# Antibody Fv variants against a Saccharomycetales single-stranded DNA-binding protein

The target is a single-stranded DNA-binding protein from Saccharomycetales.

Target sequence: MLRLQARTFSSTARAQLAKINLIGTIGSDVTKATTSTGKEYVRYSLAVDSRSKNNDSTSWFNIACFNENQANFMSERLGKGARVYVEADVSNSLVEREDGSKYISWVLFQNNLEVVRFPKREEPAESE

Starting Fv, with VH and VL each numbered sequentially: VH: QITLKESGPTLVKPTQTLTLTCTVSGFSLTDYDVHWIRQPPGKALEWLGVIFLSGLIQYNAAFMSRLTITKDNSKNQVVLTMNNMDPVDTATYYCARNLEIFKSFAYWGQGTLVTVSS VL: DIQMTQSPSSLSASVGDRVTITCKASQDISYYLAWYQQKPGKAPKLLIYDASKRFTGVPDRFSGSGYGTDFTFTISSLQPEDIATYFCQQALDMFATFGQGTKLEIK

Modelled complex:
Amino acid sequence: MLRLQARTFSSTARAQLAKINLIGTIGSDVTKATTSTGKEYVRYSLAVDSRSKNNDSTSWFNIACFNENQANFMSERLGKGARVYVEADVSNSLVEREDGSKYISWVLFQNNLEVVRFPKREEPAESE
Amino acid sequence: QITLKESGPTLVKPTQTLTLTCTVSGFSLTDYDVHWIRQPPGKALEWLGVIFLSGLIQYNAAFMSRLTITKDNSKNQVVLTMNNMDPVDTATYYCARNLEIFKSFAYWGQGTLVTVSS
Amino acid sequence: DIQMTQSPSSLSASVGDRVTITCKASQDISYYLAWYQQKPGKAPKLLIYDASKRFTGVPDRFSGSGYGTDFTFTISSLQPEDIATYFCQQALDMFATFGQGTKLEIK
């Protein structure tokens, strides 16, 4: 009865793991921000369409990137309409609303980025 | 020095399955995506698909029912499998790598001509 | 699909001539365009990316320009070793599409 399973399973995760891989469209400006401790990062929203035979839906993900080189690249070359592949670490926390009700807040921390399609851009200014 | 090299059969009969191997050197498959592109004799290049550094795959919709792309990071190999070959699939097959993050292909294998005939 | 159409399909010119090849995209691709050189039996060689930027090691006589849907590739002074087929590629997305090529011959 064994397993024989699949898929490139050649090694075991060494630690606990919460990762996500996404292909989607950037739905917001790529905004530089600063943490309360002064660290700079970028954040953006990513739309991921799910297509089934009779049902279309869009999932939205909020992503933060603290990698300085990736953040600079994204703020300079990407924006709304870009299609990207993103690898991220997943975290959540329980957040209490003003009325005492609670919800789960998801935060994705970008590790890697691949551009699937660049955003359309205006013609560059003359280079002289 | 960055290199890519395609290997596999040069002659395939109609209905058979083609398997090509791209062996890479000078970069890691965990750092870069690898693309497959073909060129029928006297015709334009056709993009077939990509395997991302993560192992995720995207195929050209025109070929996705017949294509499989896999890789083995430790062997520096990317494998293309195309089922149900037809004479119209006669082409030179290339593997290629992007110029950094751009979708321009700076590094190409030498290509291998695959002829499909009875 | 973004279609790429080149003009002319073939071209004959003398050493020292200025050569111009055009490429038209079926939709706006901004400046995301590449140009390649391909000699018979050889893999393509990247010459120009982002419409106008020369790849490393590419001689200054090769240049590109354009934006949106209309792009131009120029060889300022044709050399004998420039005999090849030249083609464009939209680099807006990963589903690359290529022009059909322009065969360049020396008179």
């Amino acid at each position: 009865m064994l397993r024989l399973q699949a898929r490139t399973f050649s090694s075991t995760a060494r630690a606990q793991l919460a990762k996500i891989n996404l292909i989607g469209t950037i739905g917001s400006d790529v905004t530089k921000a600063t943490t309360s401790t002064g660290k700079e990062y970028v954040r953006y929203s990513l739309a991921v369409d799910s297509r089934s035979k009779n049902n279309d839906s869009t999932s939205w993900f909020n992503i933060a990137c603290f990698n300085e080189n990736q953040a600079n690249f994204m703020s300079e070359r990407l924006g709304k309409g870009a299609r990207v592949y993103v690898e991220a670490d997943v975290s959540n926390s329980l957040v209490e609303r003003e009325d005492g009700s609670k919800y789960i807040s998801w935060v994705l921390f970008q590790n890697n980025l691949e551009v699937v399609r660049f955003p359309k851009r205006e013609e560059p200014a003359e280079s002289e | 020095q960055i290199t890519l090299k395609e290997s596999g059969p040069t002659l395939v009969k109609p209905t058979q399955t083609l398997t090509l191997t791209c062996t890479v050197s000078g970069f890691s498959l965990t750092d870069y995506d690898v693309h497959w592109i073909r060129q029928p004799p006297g015709k334009a290049l056709e993009w077939l698909g990509v395997i991302f550094l993560s192992g995720l795959i995207q195929y050209n919709a025109a070929f996705m029912s017949r294509l499989t792309i896999t890789k083995d990071n430790s062997k520096n190999q990317v494998v293309l499998t195309m089922n149900n070959m037809d004479p119209v699939d006669t082409a030179t097959y290339y593997c290629a790598r992007n110029l950094e993050i751009f979708k321009s292909f700076a590094y190409w294998g030498q290509g291998t001509l695959v002829t499909v005939s009875s | 699909d973004i279609q790429m159409t080149q003009s002319p399909s073939s071209l004959s010119a003398s050493v020292g001539d200025r050569v111009t090849i055009t490429c038209k995209a079926s939709q706006d691709i901004s400046y995301y365009l590449a140009w390649y050189q391909q000699k018979p039996g050889k893999a393509p060689k990247l010459l120009i990316y982002d419409a106008s930027k020369r790849f490393t090691g590419v001689p200054d006589r090769f240049s590109g320009s354009g934006y949106g849907t209309d792009f131009t590739f120029t060889i300022s002074s044709l050399q004998p070793e420039d005999i090849a087929t030249y083609f464009c590629q939209q680099a807006l997305d990963m589903f690359a599409t290529f022009g059909q090529g322009t065969k360049l011959e020396i008179k």

All structures and binding effects described here are predicted by computation, and none has been measured.

## CDR-L1 and CDR-H3 at the target's loop and helix

The first variant carries VL S30Q, replacing a serine that hydrogen-bonds to the backbone of target R121. It scores below the starting design, which remains the template, the best design so far and the basis for each comparison. The complex cannot be modelled with confidence. Glutamine may be too long to make the same close hydrogen bond.

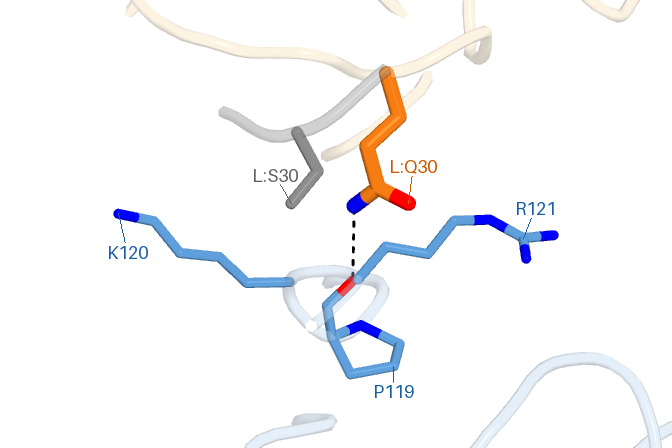
VL S30Q beside target P119, K120 and R121, with the old side chain in gray, the new one in orange and target residues in blue. Each close-up shows one of several predicted models, with close polar atoms joined by dashes; the text follows the consensus of the predictions, so the two can differ.

VH F102T replaces a CDR-H3 ring that rests against R77 in a target helix. The variant is predicted to bind more tightly and becomes the template. Threonine only grazes target R77 and F118, but the backbone of VH I101 gains a hydrogen bond to that arginine. The smaller residue may let CDR-H3 settle against the helix, outweighing two losses: the salt bridge from VH K103 to target E114 and the contact of VL Y67 with target P124.

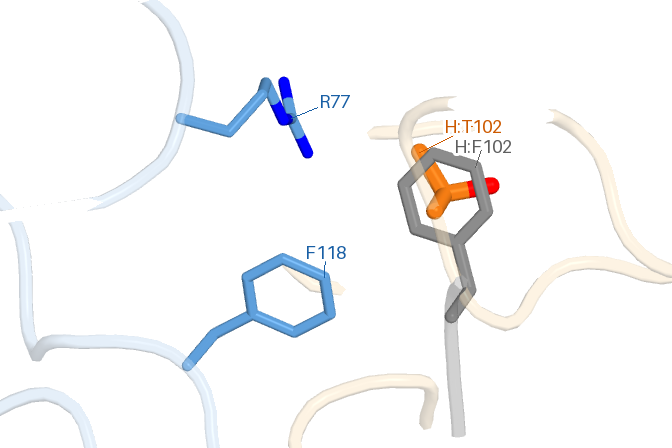
VH F102T with target R77 and F118.

## CDR-L3 along target residues 116 to 120

VL L92 lies against target R117, F118 and K120 and shares a backbone hydrogen bond with F118. With VL L92G, predicted binding is much weaker, and no reliable binding mode emerges. Glycine probably costs both the leucine's packing and the stiffness that keeps the backbones aligned.

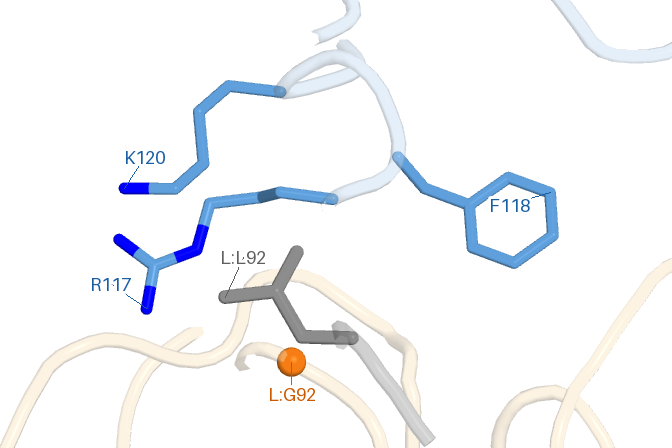
VL L92G laid onto the template's pose, with target R117, F118 and K120.

VL M94G removes the side chain from a residue that both touches target V116 and hydrogen-bonds to it, backbone to backbone. The variant underperforms in silico. The hydrogen bond survives, but the packing goes, as do the contacts of VH I101 with target F73 and of VH K103's hydrocarbon surface with target V115. Backbone pairing here seems to need support from a nonpolar side chain.

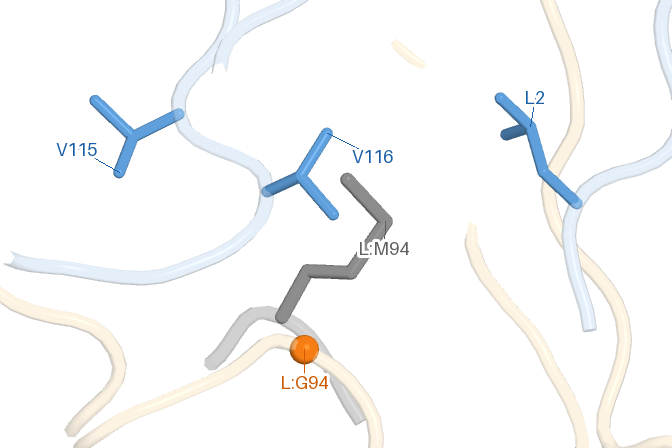
VL M94G with target L2, V115 and V116.

## Around target K120, R121 and R77

In CDR-L1, VL D28P alters a residue whose backbone hydrogen-bonds to target K120. Predicted binding is about the same, and the template is kept. Proline makes no lasting contact with the target, which suggests that this bond is dispensable.

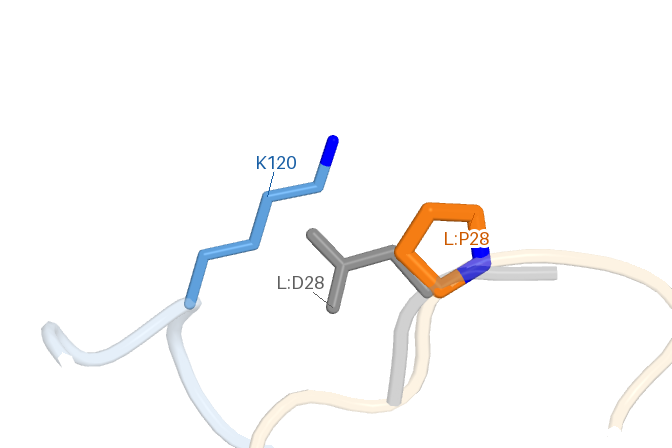
VL D28P with target K120.

VL Y31K puts a lysine in place of a tyrosine that leans on target R121 and P124. The substitution is expected to reduce affinity. The lysine ends up near target R77, while VH I101 loses contact with target F73 and VL Y67 no longer rests on target R121. Repulsion from this arginine-rich surface is a likely cause.

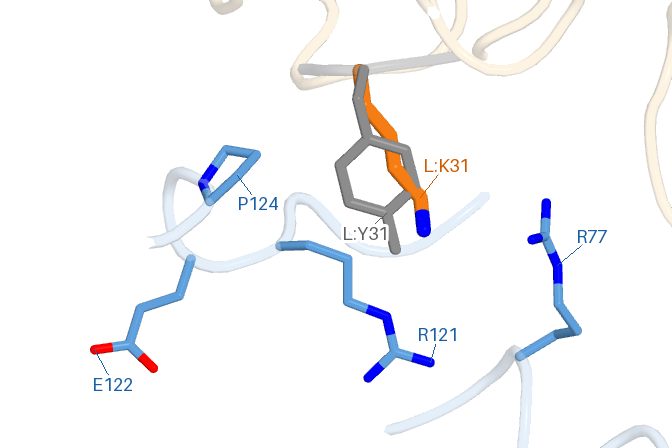
VL Y31K with target R77, R121, E122 and P124.

VH I101 touches target F73 and R77, and its backbone hydrogen-bonds to the latter. Shortening it by one carbon, in VH I101V, leaves predicted binding essentially unchanged, so isoleucine stays. Valine keeps the hydrogen bond but gives up the packing, which apparently contributes little.

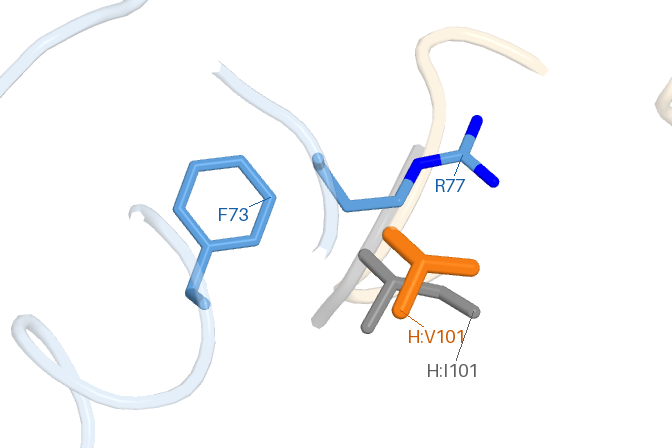
VH I101V with target F73 and R77.

VL D50G removes the CDR-L2 carboxylate that forms a salt bridge with target R77. This variant is predicted to bind more weakly. Glycine has no stable partner, and the backbone bond from VH I101 to target R77 also disappears. New contacts of VH F52 with target Y85 and VL S30 with target K120 do not compensate. The aspartate plausibly holds the arginine where CDR-H3 can reach it.

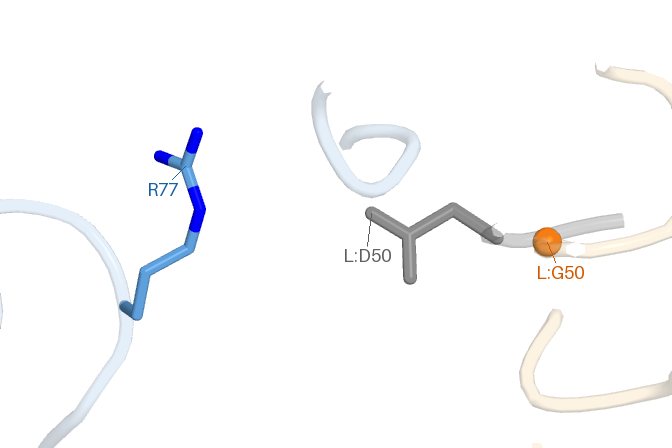
VL D50G with target R77.

## The target strand from E114 to R117

VH F52S exchanges a CDR-H2 ring lying against target E114 for a small polar side chain. It scores level with the template and is not carried forward. Both the new serine and VH S54 hydrogen-bond to target E114, so polar contacts seem to make up for the lost packing.

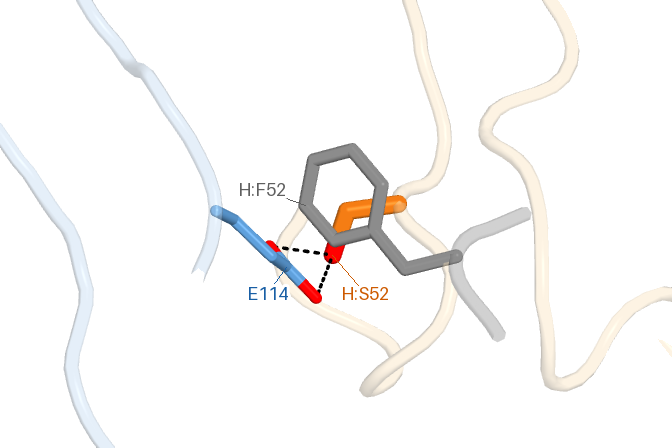
VH F52S with target E114.

VL D93 sits against target R117 and forms a salt bridge with it. The VL D93S variant scores far below the template, and its placement on the target is uncertain. Serine is shorter and neutral, so the missing charge pair is the likeliest explanation.

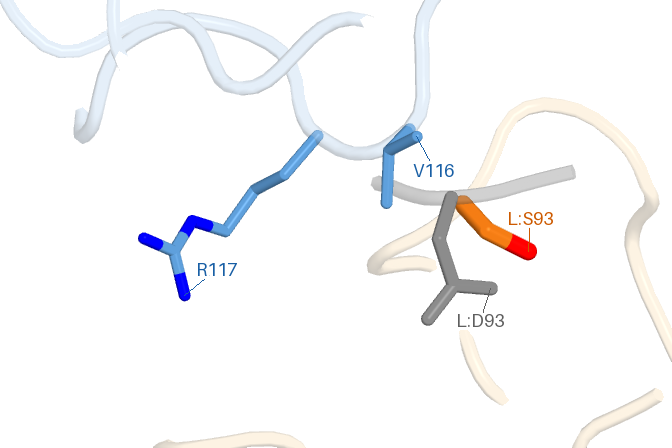
VL D93S with target V116 and R117.

VL L92P replaces the leucine that contacts target R117, F118 and K120 and pairs with the F118 backbone. Affinity is expected to fall sharply, and no dependable complex is predicted. Proline constrains the backbone and has no amide hydrogen to donate. Like glycine, it also lacks leucine's reach, so the position probably needs both bulk and an undisturbed backbone.

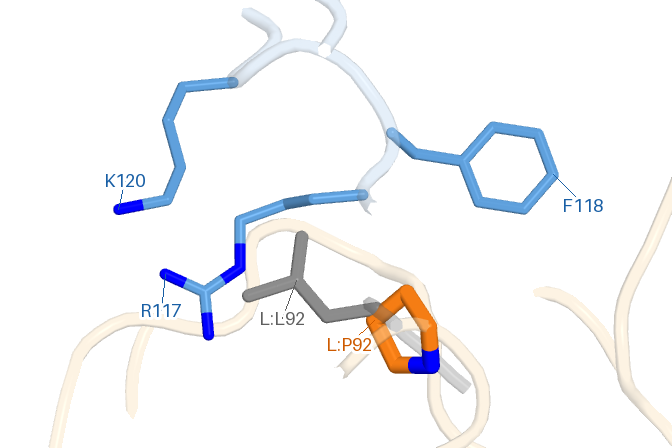
VL L92P laid onto the template's pose, with target R117, F118 and K120.

## The VL loops and target residues 118 to 124

VL Y31D introduces an acid where the tyrosine meets target R121 and P124. The variant performs about like the template in silico and is not adopted. The new aspartate and VL D50 both form salt bridges with target R121, which VL Y32 now touches too. Set beside the lysine variant, this suggests that a complementary charge can stand in for the ring, whereas a like charge cannot.

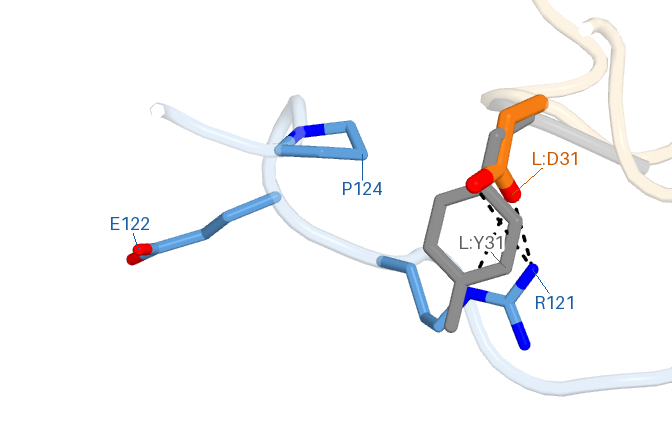
VL Y31D with target R121, E122 and P124.

VL F95R changes a CDR-L3 residue that has no consistent contact with the target. Predicted binding hardly moves, and the template stands. Arginine finds no partner either, which probably explains the tolerance. VL D93 loses its packing against target R117 at no evident cost.

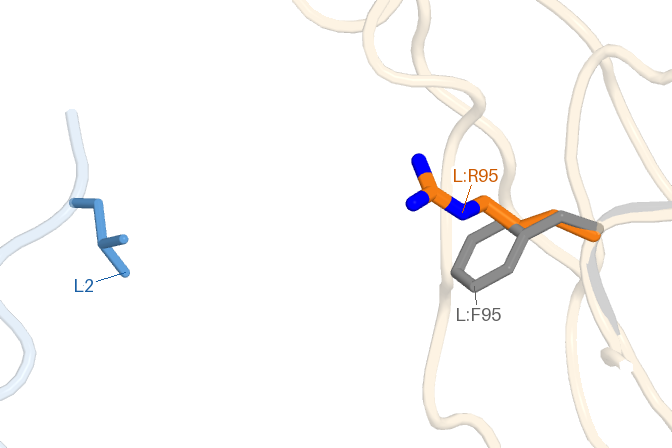
VL F95R with target L2.

VL S30D substitutes aspartate for the serine bonded to the backbone of target R121. No clear change in affinity is expected, and serine is retained. Aspartate preserves the bond and adds contact with target K120, while VL Y31 loses its packing with target R121 and P124, and VL Y67 with R121. Being shorter than glutamine, aspartate may fit where the longer residue does not.

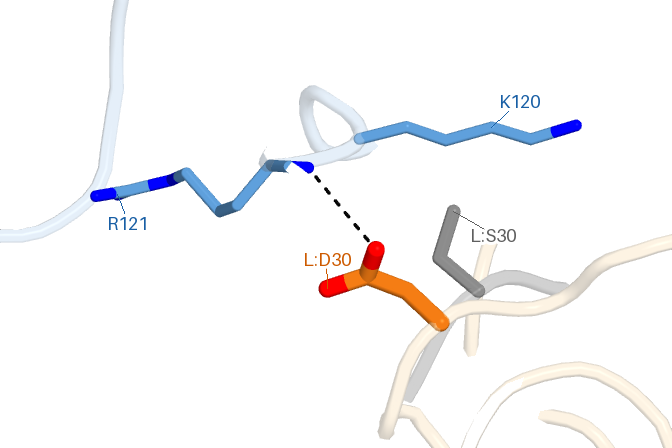
VL S30D with target K120 and R121.

VL Y32 lies against target F118 and hydrogen-bonds to the backbone of target P119. The VL Y32L variant is predicted to bind much more weakly, with no well-defined position on the target. Leucine is hydrophobic but offers neither an aromatic face nor a hydroxyl. Either loss could be responsible, and this variant does not separate them.

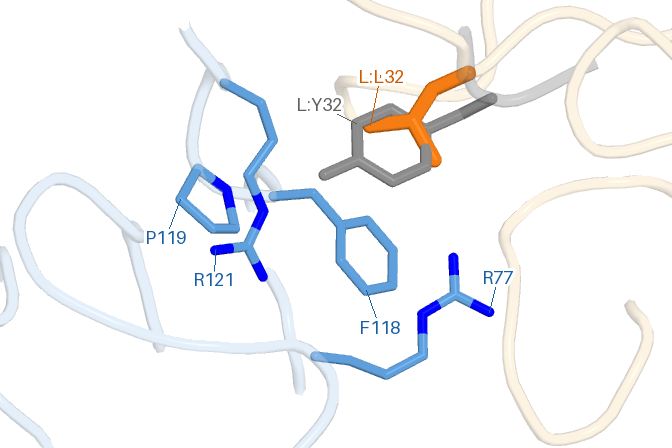
VL Y32L with target R77, F118, P119 and R121.

## CDR-H2 and CDR-L3 on target residues 112 to 116

VH L53K replaces a leucine that only brushes target N112 and E114. The variant outperforms the template in silico and takes its place, with VH F102T retained. Lysine lies along target E114, forms a salt bridge with it and hydrogen-bonds to the backbone of target L113. VH S54 also gains a hydrogen bond to target E114. A long, positive side chain appears to suit this acidic spot, where leucine had little to offer.

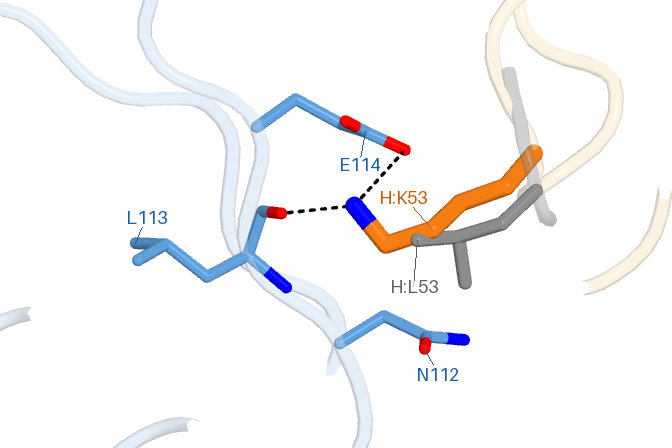
VH L53K with target N112, L113 and E114.

VL M94V places a short, branched residue where methionine touches target V116 and pairs with its backbone. Predicted binding is stronger, and this variant becomes the template. Valine keeps both interactions. Elsewhere, VH S54 gains packing with target E114 and VL Y67 a hydrogen bond to the backbone of target E123, while VL D93 loses its packing with target R117. The local contacts alone do not explain the gain. Valine's preference for an extended backbone may steady the pairing while supplying the nonpolar surface that glycine lacks.

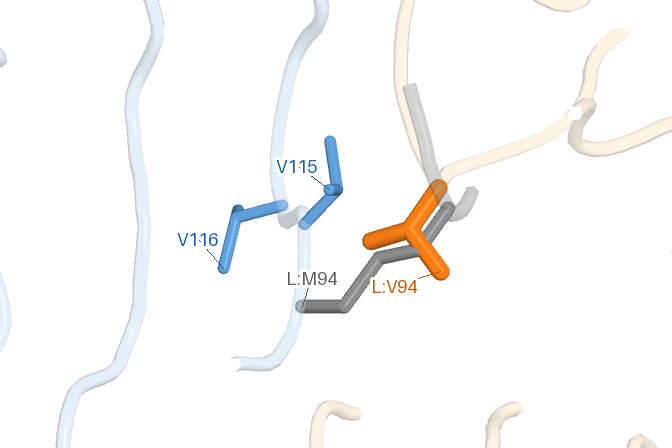
VL M94V with target V115 and V116.

## The whole interface

The best design overall combines VH F102T, VH L53K and VL M94V, and it is predicted to bind far more tightly than the starting Fv. Its interface is modelled with confidence.

Final sequence: VH: QITLKESGPTLVKPTQTLTLTCTVSGFSLTDYDVHWIRQPPGKALEWLGVIFKSGLIQYNAAFMSRLTITKDNSKNQVVLTMNNMDPVDTATYYCARNLEITKSFAYWGQGTLVTVSS VL: DIQMTQSPSSLSASVGDRVTITCKASQDISYYLAWYQQKPGKAPKLLIYDASKRFTGVPDRFSGSGYGTDFTFTISSLQPEDIATYFCQQALDVFATFGQGTKLEIK

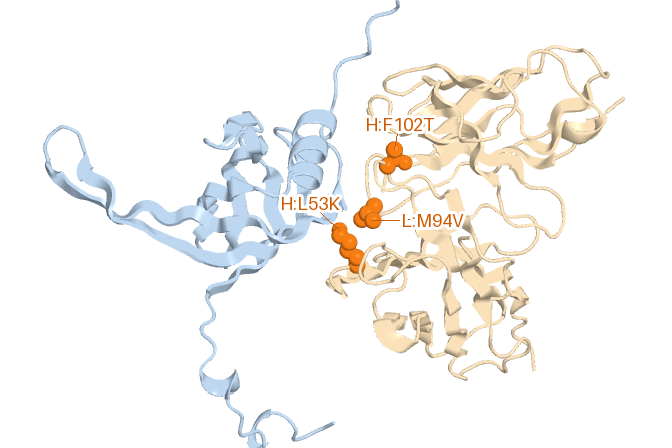
The whole final complex, with the target in pale blue, the Fv in pale orange and the side chains that differ from the start as orange spheres.

The predictions favor a binder that follows the target backbone from V116 to P119 and supports its hydrogen bonds with packing. That means leucine at VL 92, tyrosine at VL 32 and a nonpolar residue at VL 94, where valine does best of those tried. Aspartate is strongly favored over serine at VL 93, although its pairing with target R117 is not among the final model's steady contacts.

Around this core, the predictions favor complementary charges: lysine at VH 53 for target E114 and aspartate at VL 50 for target R77. Beside the target helix, the smaller threonine is preferred to phenylalanine at VH 102. VL 30 suits a short hydrogen-bonding residue, and VL 31 accepts tyrosine or aspartate. VL 28, VL 95, VH 52 and VH 101 each tolerate the one alternative tried.

The changes to avoid, by the same predictions, are glycine or proline at VL 92, glycine at VL 94, leucine at VL 32, glutamine at VL 30, loss of the acid at VL 50 or VL 93, and a positive charge at VL 31, close to the target's arginines.